# Nanobody mutations against a bacterial WGR domain-containing protein

A tryptophan on a β-strand marks this site on a bacterial WGR domain-containing protein, with an aromatic loop residue and a helix bearing charged side chains nearby.

Target sequence: MAKRRRYLTARLPDGYVKTIGPTASPFTHYWRIVATLANGKTEVFWGHTATLAEAKRKRLALDDAARQRGWRDHRFEIVALEASDTPPE

Starting nanobody sequence: EVQLLESGGGEVQPGGSLRLSCAASGFTNVSSSTHWYRQAPGKQREWVSTIGFDGVAYYAESVKGRFTISRDNAKNTLYLQMSSLRAEDTAVYYCARDGDYDEDFYVWGQGTLVTVKP

Modelled complex:
């Protein structure tokens, strides 16, 4: 079976929505960090992973990095991607 | 802050091999998944391969068994070894990393052109 190109949408509890595609990539999860850096500025980091386990390992690596960089706080979220054949509205 | 620069493209005969490189510069001490995409003239950009931050590699069905993604963290460089090249592999190849900011698309550079002669 040929891999079907589809849209992959992350929907976070705060209402944020991000869609990529159409793509044949193997991504299953989206992660996002919203961080207040030591200088007080807000930065957003994000990415996709092929498995939930990879996203969880990303969280552990970023918790260590945040401590070393002196971030004032950060919020890390992981959600499963929703696949669709058409772009969500 | 982080910039990605692709290289290694060129012309090859069918069945030939090339190795593409993607050098990253700037601040990179947060682990990221890294990716190869390609775009043939008149076609949509398509995903080719991903290496996760844990080192596990994934490939599009059309390139599985012929392409190998790898990275050298000491050199901050991503590679795509391409072999058994076919005419349909002709495209501009792009590397990408997980985003450092909230955008709908990765920022794409100029890429590196691979041409497989008929």
């Amino acid at each position: 079976m040929a891999k079907r190109r589809r849209y992959l949408t992350a929907r976070l509890p705060d209402g944020y929505v991000k869609t990529i595609g159409p793509t044949a990539s193997p991504f299953t999860h989206y992660w996002r960090i919203v961080a207040t850096l030591a200088n007080g500025k807000t930065e957003v980091f994000w990415g996709h992973t092929a498995t939930l386990a990879e996203a969880k390992r990303k969280r552990l690596a970023l918790d260590d990095a945040a401590r070393q960089r002196g971030w004032r706080d950060h919020r890390f979220e992981i959600v499963a991607l929703e696949a669709s054949d058409t772009p969500p509205e | 802050e982080v910039q990605l620069l692709e290289s290694g493209g060129g012309e090859v005969q069918p069945g030939g091999s090339l190795r593409l490189s993607c050098a990253a510069s700037g601040f990179t001490n947060v682990s990221s998944s890294t990716h190869w995409y390609r775009q043939a003239p008149g076609k949509q950009r398509e995903w080719v391969s991903t290496i996760g931050f844990d080192g596990v590699a994934y490939y599009a069905e059309s390139v599985k068994g012929r392409f190998t993604i790898s990275r050298d963290n000491a050199k901050n460089t991503l590679y795509l070894q391409m072999s058994s090249l076919r005419a349909e592999d002709t495209a501009v190849y792009y590397c990408a990393r997980d985003g450092d900011y909230d955008e709908d698309f990765y920022v794409w550079g100029q890429g590196t052109l691979v041409t497989v002669k008929p």

All structures and binding outcomes here are computer predictions, not measurements. Numbering is sequential along each chain. Mutations are always in the nanobody, and each design is built on and compared with the reference, the best design so far.

## S33Q+H35M

In CDR1, S33 grazes target H48 and E54, while H35 rests on target F27. What happens with glutamine and methionine in their places?

Predicted affinity decreases sharply. The design has no reliable pose, so the cause remains open.

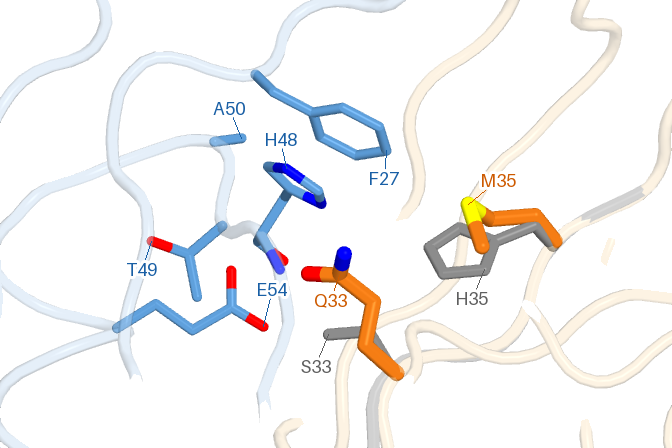
S33Q+H35M is overlaid on the reference pose, with old side chains gray, new ones orange and target residues, including F27, H48 and E54, blue. Dashes in these pictures mark polar contacts in a single prediction; the description keeps to bonds found in a majority of the models.

## N29V+S31F

N29 brushes target R69, and the S31 backbone hydrogen-bonds to target K58. How do two hydrophobic residues fare in CDR1?

The pair is predicted to stabilize the complex, and this design becomes the reference. V29 has no lasting contact, while F31 keeps the backbone bond and lies against target A61, L62 and A65. Covering this nonpolar helix surface probably helps, though neither mutation is tested alone.

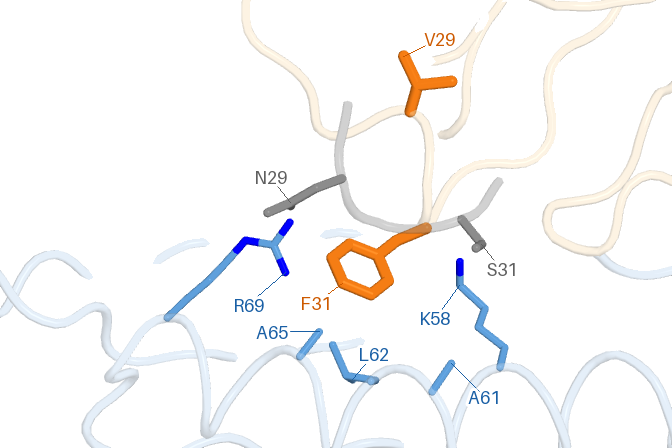
N29V+S31F is shown with target K58, A61, L62, A65 and R69.

## D104W

D104 in CDR3 bonds to target K18 through its backbone. What does tryptophan do here?

The modelled interaction gets weaker. W104 keeps that bond but adds no contact, so losing a negative charge near the lysine may be the cost.

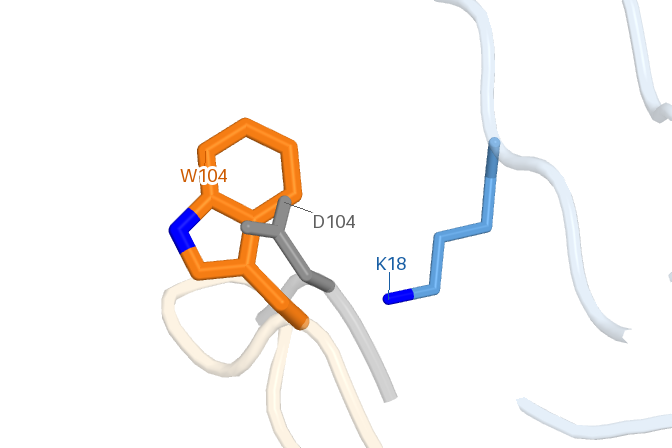
D104W appears beside target K18.

## T50Y

T50 in CDR2 only just reaches target F27. What if it becomes tyrosine?

Predicted affinity increases greatly, making this the new reference. Y50 packs against target F27 and E54, and hydrogen-bonds to E54 and the H48 backbone. The ring likely fills spare room while carrying its hydroxyl to polar partners. CDR1 also adjusts: V30 takes over the bond to target K58, and F31 meets target W31.

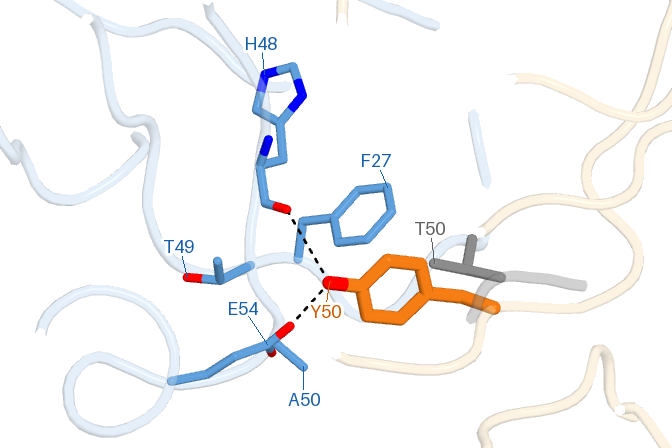
T50Y is shown among target F27, H48 and E54.

## Y50H

How does histidine compare with Y50, which engages target F27, H48 and E54?

It is predicted to destabilize the complex considerably. H50 retains only target E54, suggesting that the smaller ring cannot bridge all three partners.

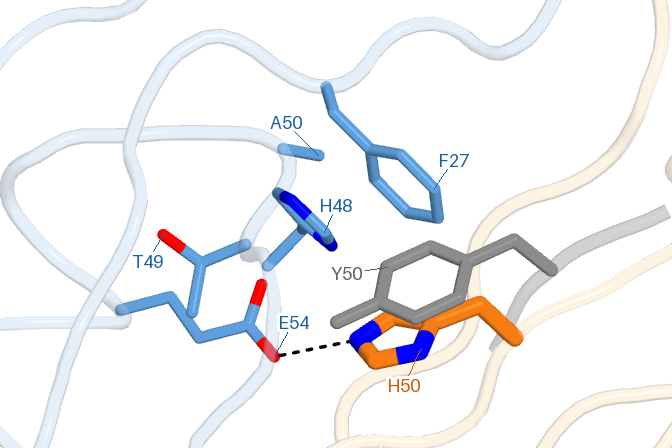
Y50H appears with target F27, H48 and E54.

## G52P+F105N

G52 in CDR2 skims target E54, and F105 in CDR3 leans on target I20. What follows from proline and asparagine here?

The modelled interaction gets much weaker, and no dependable pose emerges. Proline may strain CDR2, or asparagine may forfeit a hydrophobic contact.

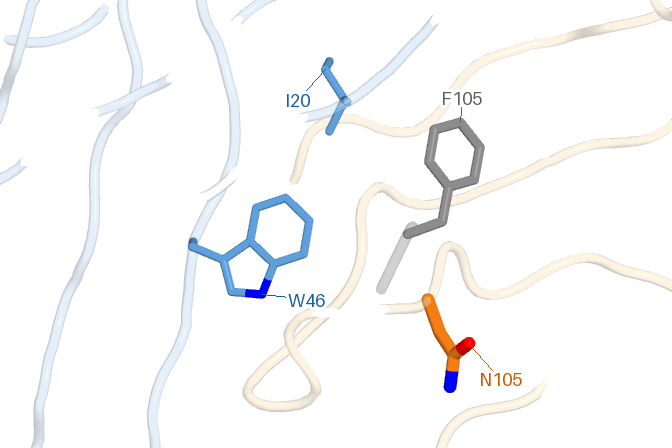
F105N is shown near target I20 and W46.

## T28D+G99Q

T28 in CDR1 touches target R69, while G99 in CDR3 pairs backbone to backbone with target W46. What do aspartate and glutamine change?

Predicted affinity decreases steeply. D28 forms a salt bridge with target R69, and Q99 bonds to the target V44 backbone and contacts F45 and W46. However, the original backbone pairing disappears, and nanobody D98 loses target W31 and K58. Disturbing CDR3 may outweigh the gains.

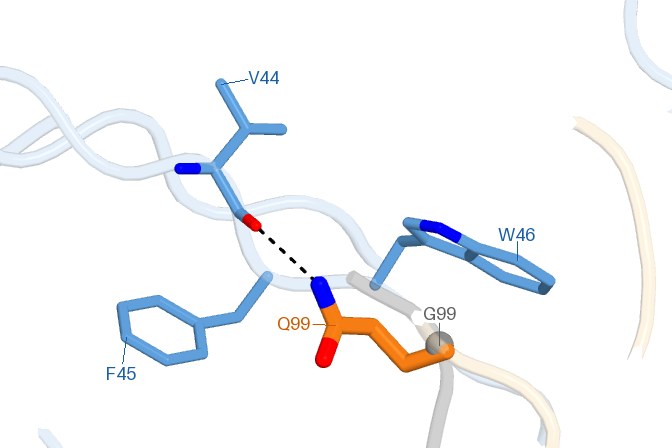
G99Q appears alongside target V44, F45 and W46.

## Y50T+F105P

Y50 spans target F27, H48 and E54, and F105 covers target I20. What is the effect of threonine and proline at these positions?

Together they are predicted to destabilize the complex strongly. T50 keeps only target F27, and P105 merely grazes target W46. The earlier threonine comparison implicates the missing tyrosine, but the proline's share is unknown.

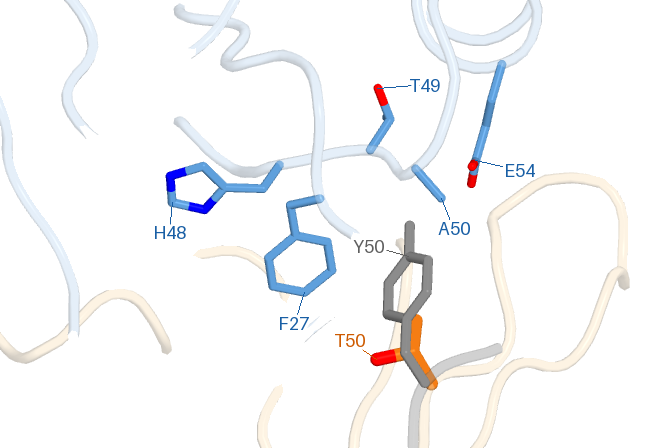
Y50T is drawn with target F27, H48 and E54.

## D98N+D104T

In CDR3, D98 contacts target W31 and forms a salt bridge with K58, while the D104 backbone bonds to target K18. What if both become neutral?

The modelled interaction becomes far weaker. There is no trustworthy pose to inspect, although lost attraction to the two lysines is plausible.

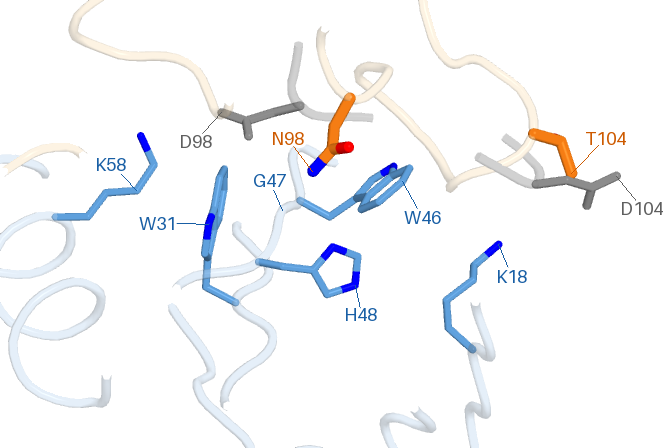
D98N+D104T is shown with target K18, W31 and K58.

## Y106L

Y106 in CDR3 lies against target W46 and H48 and hydrogen-bonds to the latter. How does leucine fare?

Predicted affinity decreases markedly. L106 makes no steady contact, presumably because it lacks the reach, flat ring and hydroxyl of tyrosine.

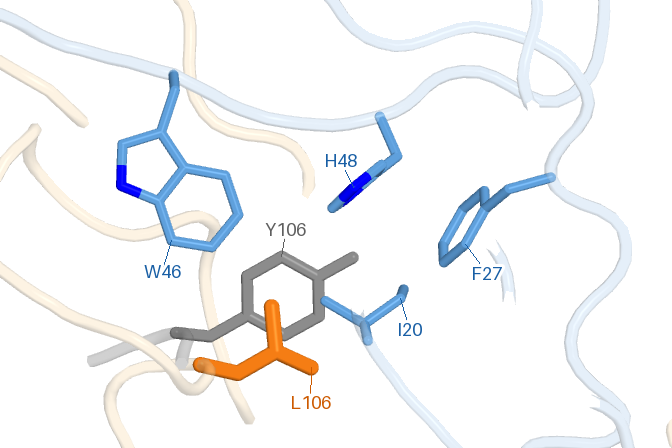
Y106L appears near target W46 and H48.

## D54K

D54 in CDR2 touches target R57 and the like-charged target E54. What does reversing its charge do?

The mutation is predicted to destabilize the complex. K54 sits against target R57, apparently trading one repulsion for another, and nanobody Y50 loses its bond to target H48.

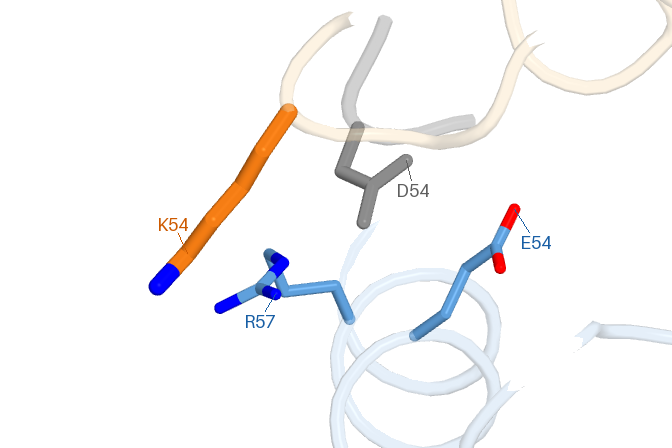
D54K is shown beside target E54 and R57.

## Y50R

What happens when arginine replaces Y50 among target F27, H48 and E54?

A large decrease in predicted affinity follows, with no convincing pose. A flexible, charged chain may be a poor match for the space the ring occupies.

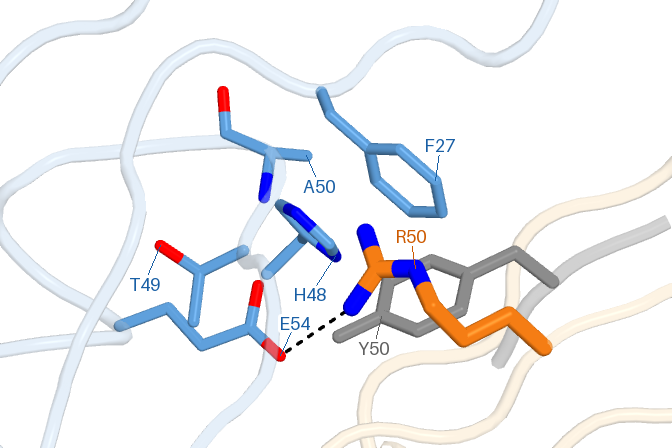
Y50R is drawn near target F27, H48 and E54.

## Y50I+G99D

Y50 contacts target F27, H48 and E54, and G99 pairs with target W46. How do isoleucine and aspartate compare?

The modelled interaction gets much weaker, and the pose is uncertain. Isoleucine cannot make tyrosine's side-chain hydrogen bonds and aspartate may crowd the strand, so either could contribute.

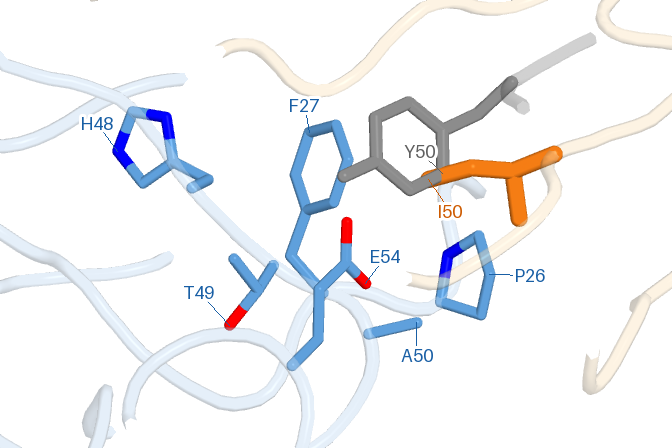
Y50I appears with target P26, F27, H48 and E54.

## V30I+Y50T

V30 in CDR1 touches target L62 and bonds through its backbone to K58. What if it grows to isoleucine while Y50, beside target F27, H48 and E54, becomes threonine?

Predicted affinity decreases substantially. I30 has no persistent contact, and T50 reaches only target F27. Losing tyrosine could suffice to explain this, leaving the effect of V30I unclear.

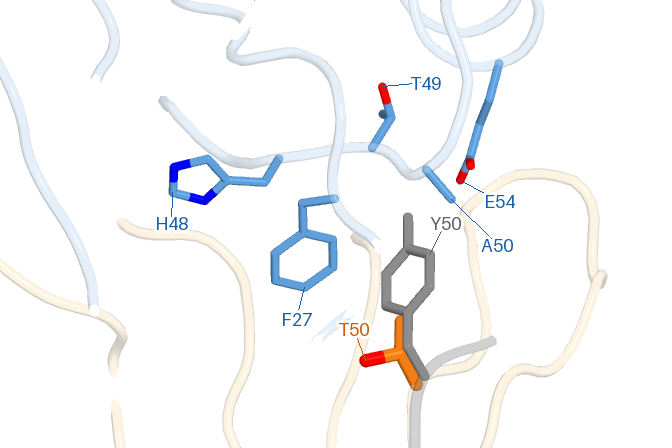
Y50T is shown next to target F27, H48 and E54.

## Y50N+D100Y

Y50 bridges target F27, H48 and E54, and the D100 backbone in CDR3 bonds to target W46. What comes of asparagine at the first position and tyrosine at the second?

The combination is predicted to destabilize the complex greatly. Y100 bonds to target E43 and packs against E43 and F45, but N50 hardly reaches target E54. The added contacts seem unable to replace those of Y50.

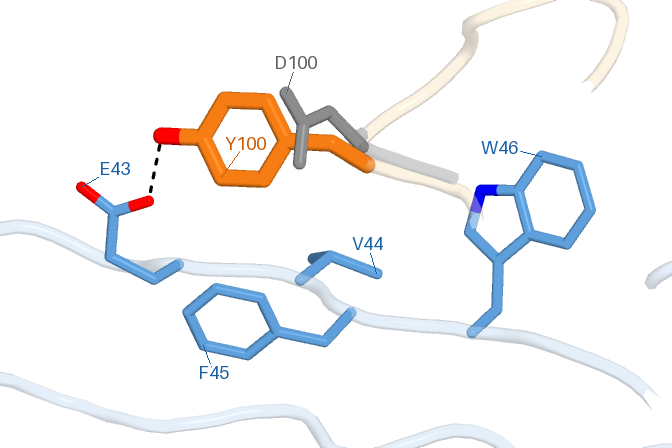
D100Y appears with target E43, F45 and W46.

## G99Y

G99 shares a backbone hydrogen bond with target W46. What does tyrosine do in its place?

The modelled interaction is far weaker, with no settled pose. As with glutamine and aspartate, a side chain here may obstruct close backbone pairing.

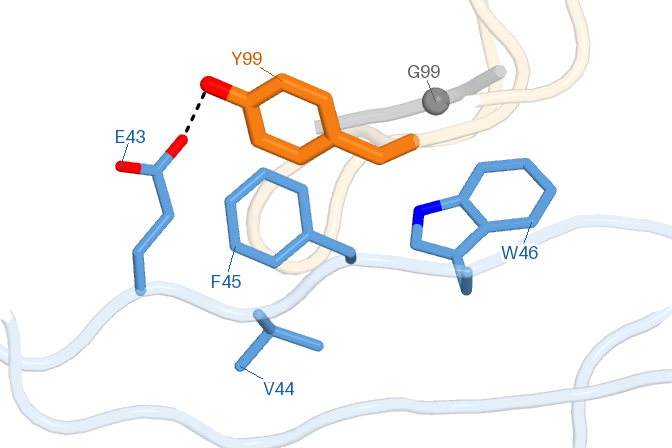
G99Y is drawn beside target V44, F45 and W46.

## N29V+S31F+T50Y

The best design overall carries these three mutations. Its predicted affinity is far above that of the start, and its interface is modelled with moderate confidence.

Final nanobody sequence: EVQLLESGGGEVQPGGSLRLSCAASGFTVVFSSTHWYRQAPGKQREWVSYIGFDGVAYYAESVKGRFTISRDNAKNTLYLQMSSLRAEDTAVYYCARDGDYDEDFYVWGQGTLVTVKP

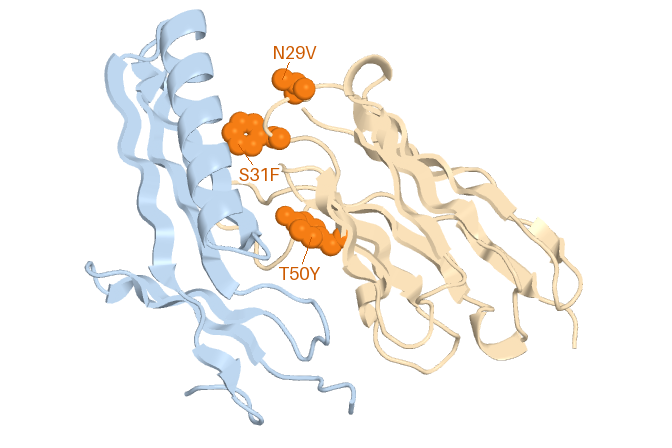
The final complex shows the target in pale blue and the nanobody in pale orange, with side chains that differ from the start as orange spheres.

## What does this target want from a binder?

The predictions most clearly favor tyrosine at nanobody position 50, with a ring for target F27 and a hydroxyl for target E54 and the H48 backbone. They also favor Y106 against target W46 and H48, and glycine at 99, where CDR3 pairs with the target strand. In CDR1, V29 and F31 are favored as a pair, with F31 settling against target W31, F45 and L62.

Aspartate is preferred to lysine at nanobody position 54 and to tryptophan at 104, near target R57 and K18 respectively. D98 and F105 look worth keeping, though that evidence comes from paired mutations. The predictions argue against replacing Y50 or Y106, adding a side chain at 99, or removing these acidic residues beside the target's positive charges.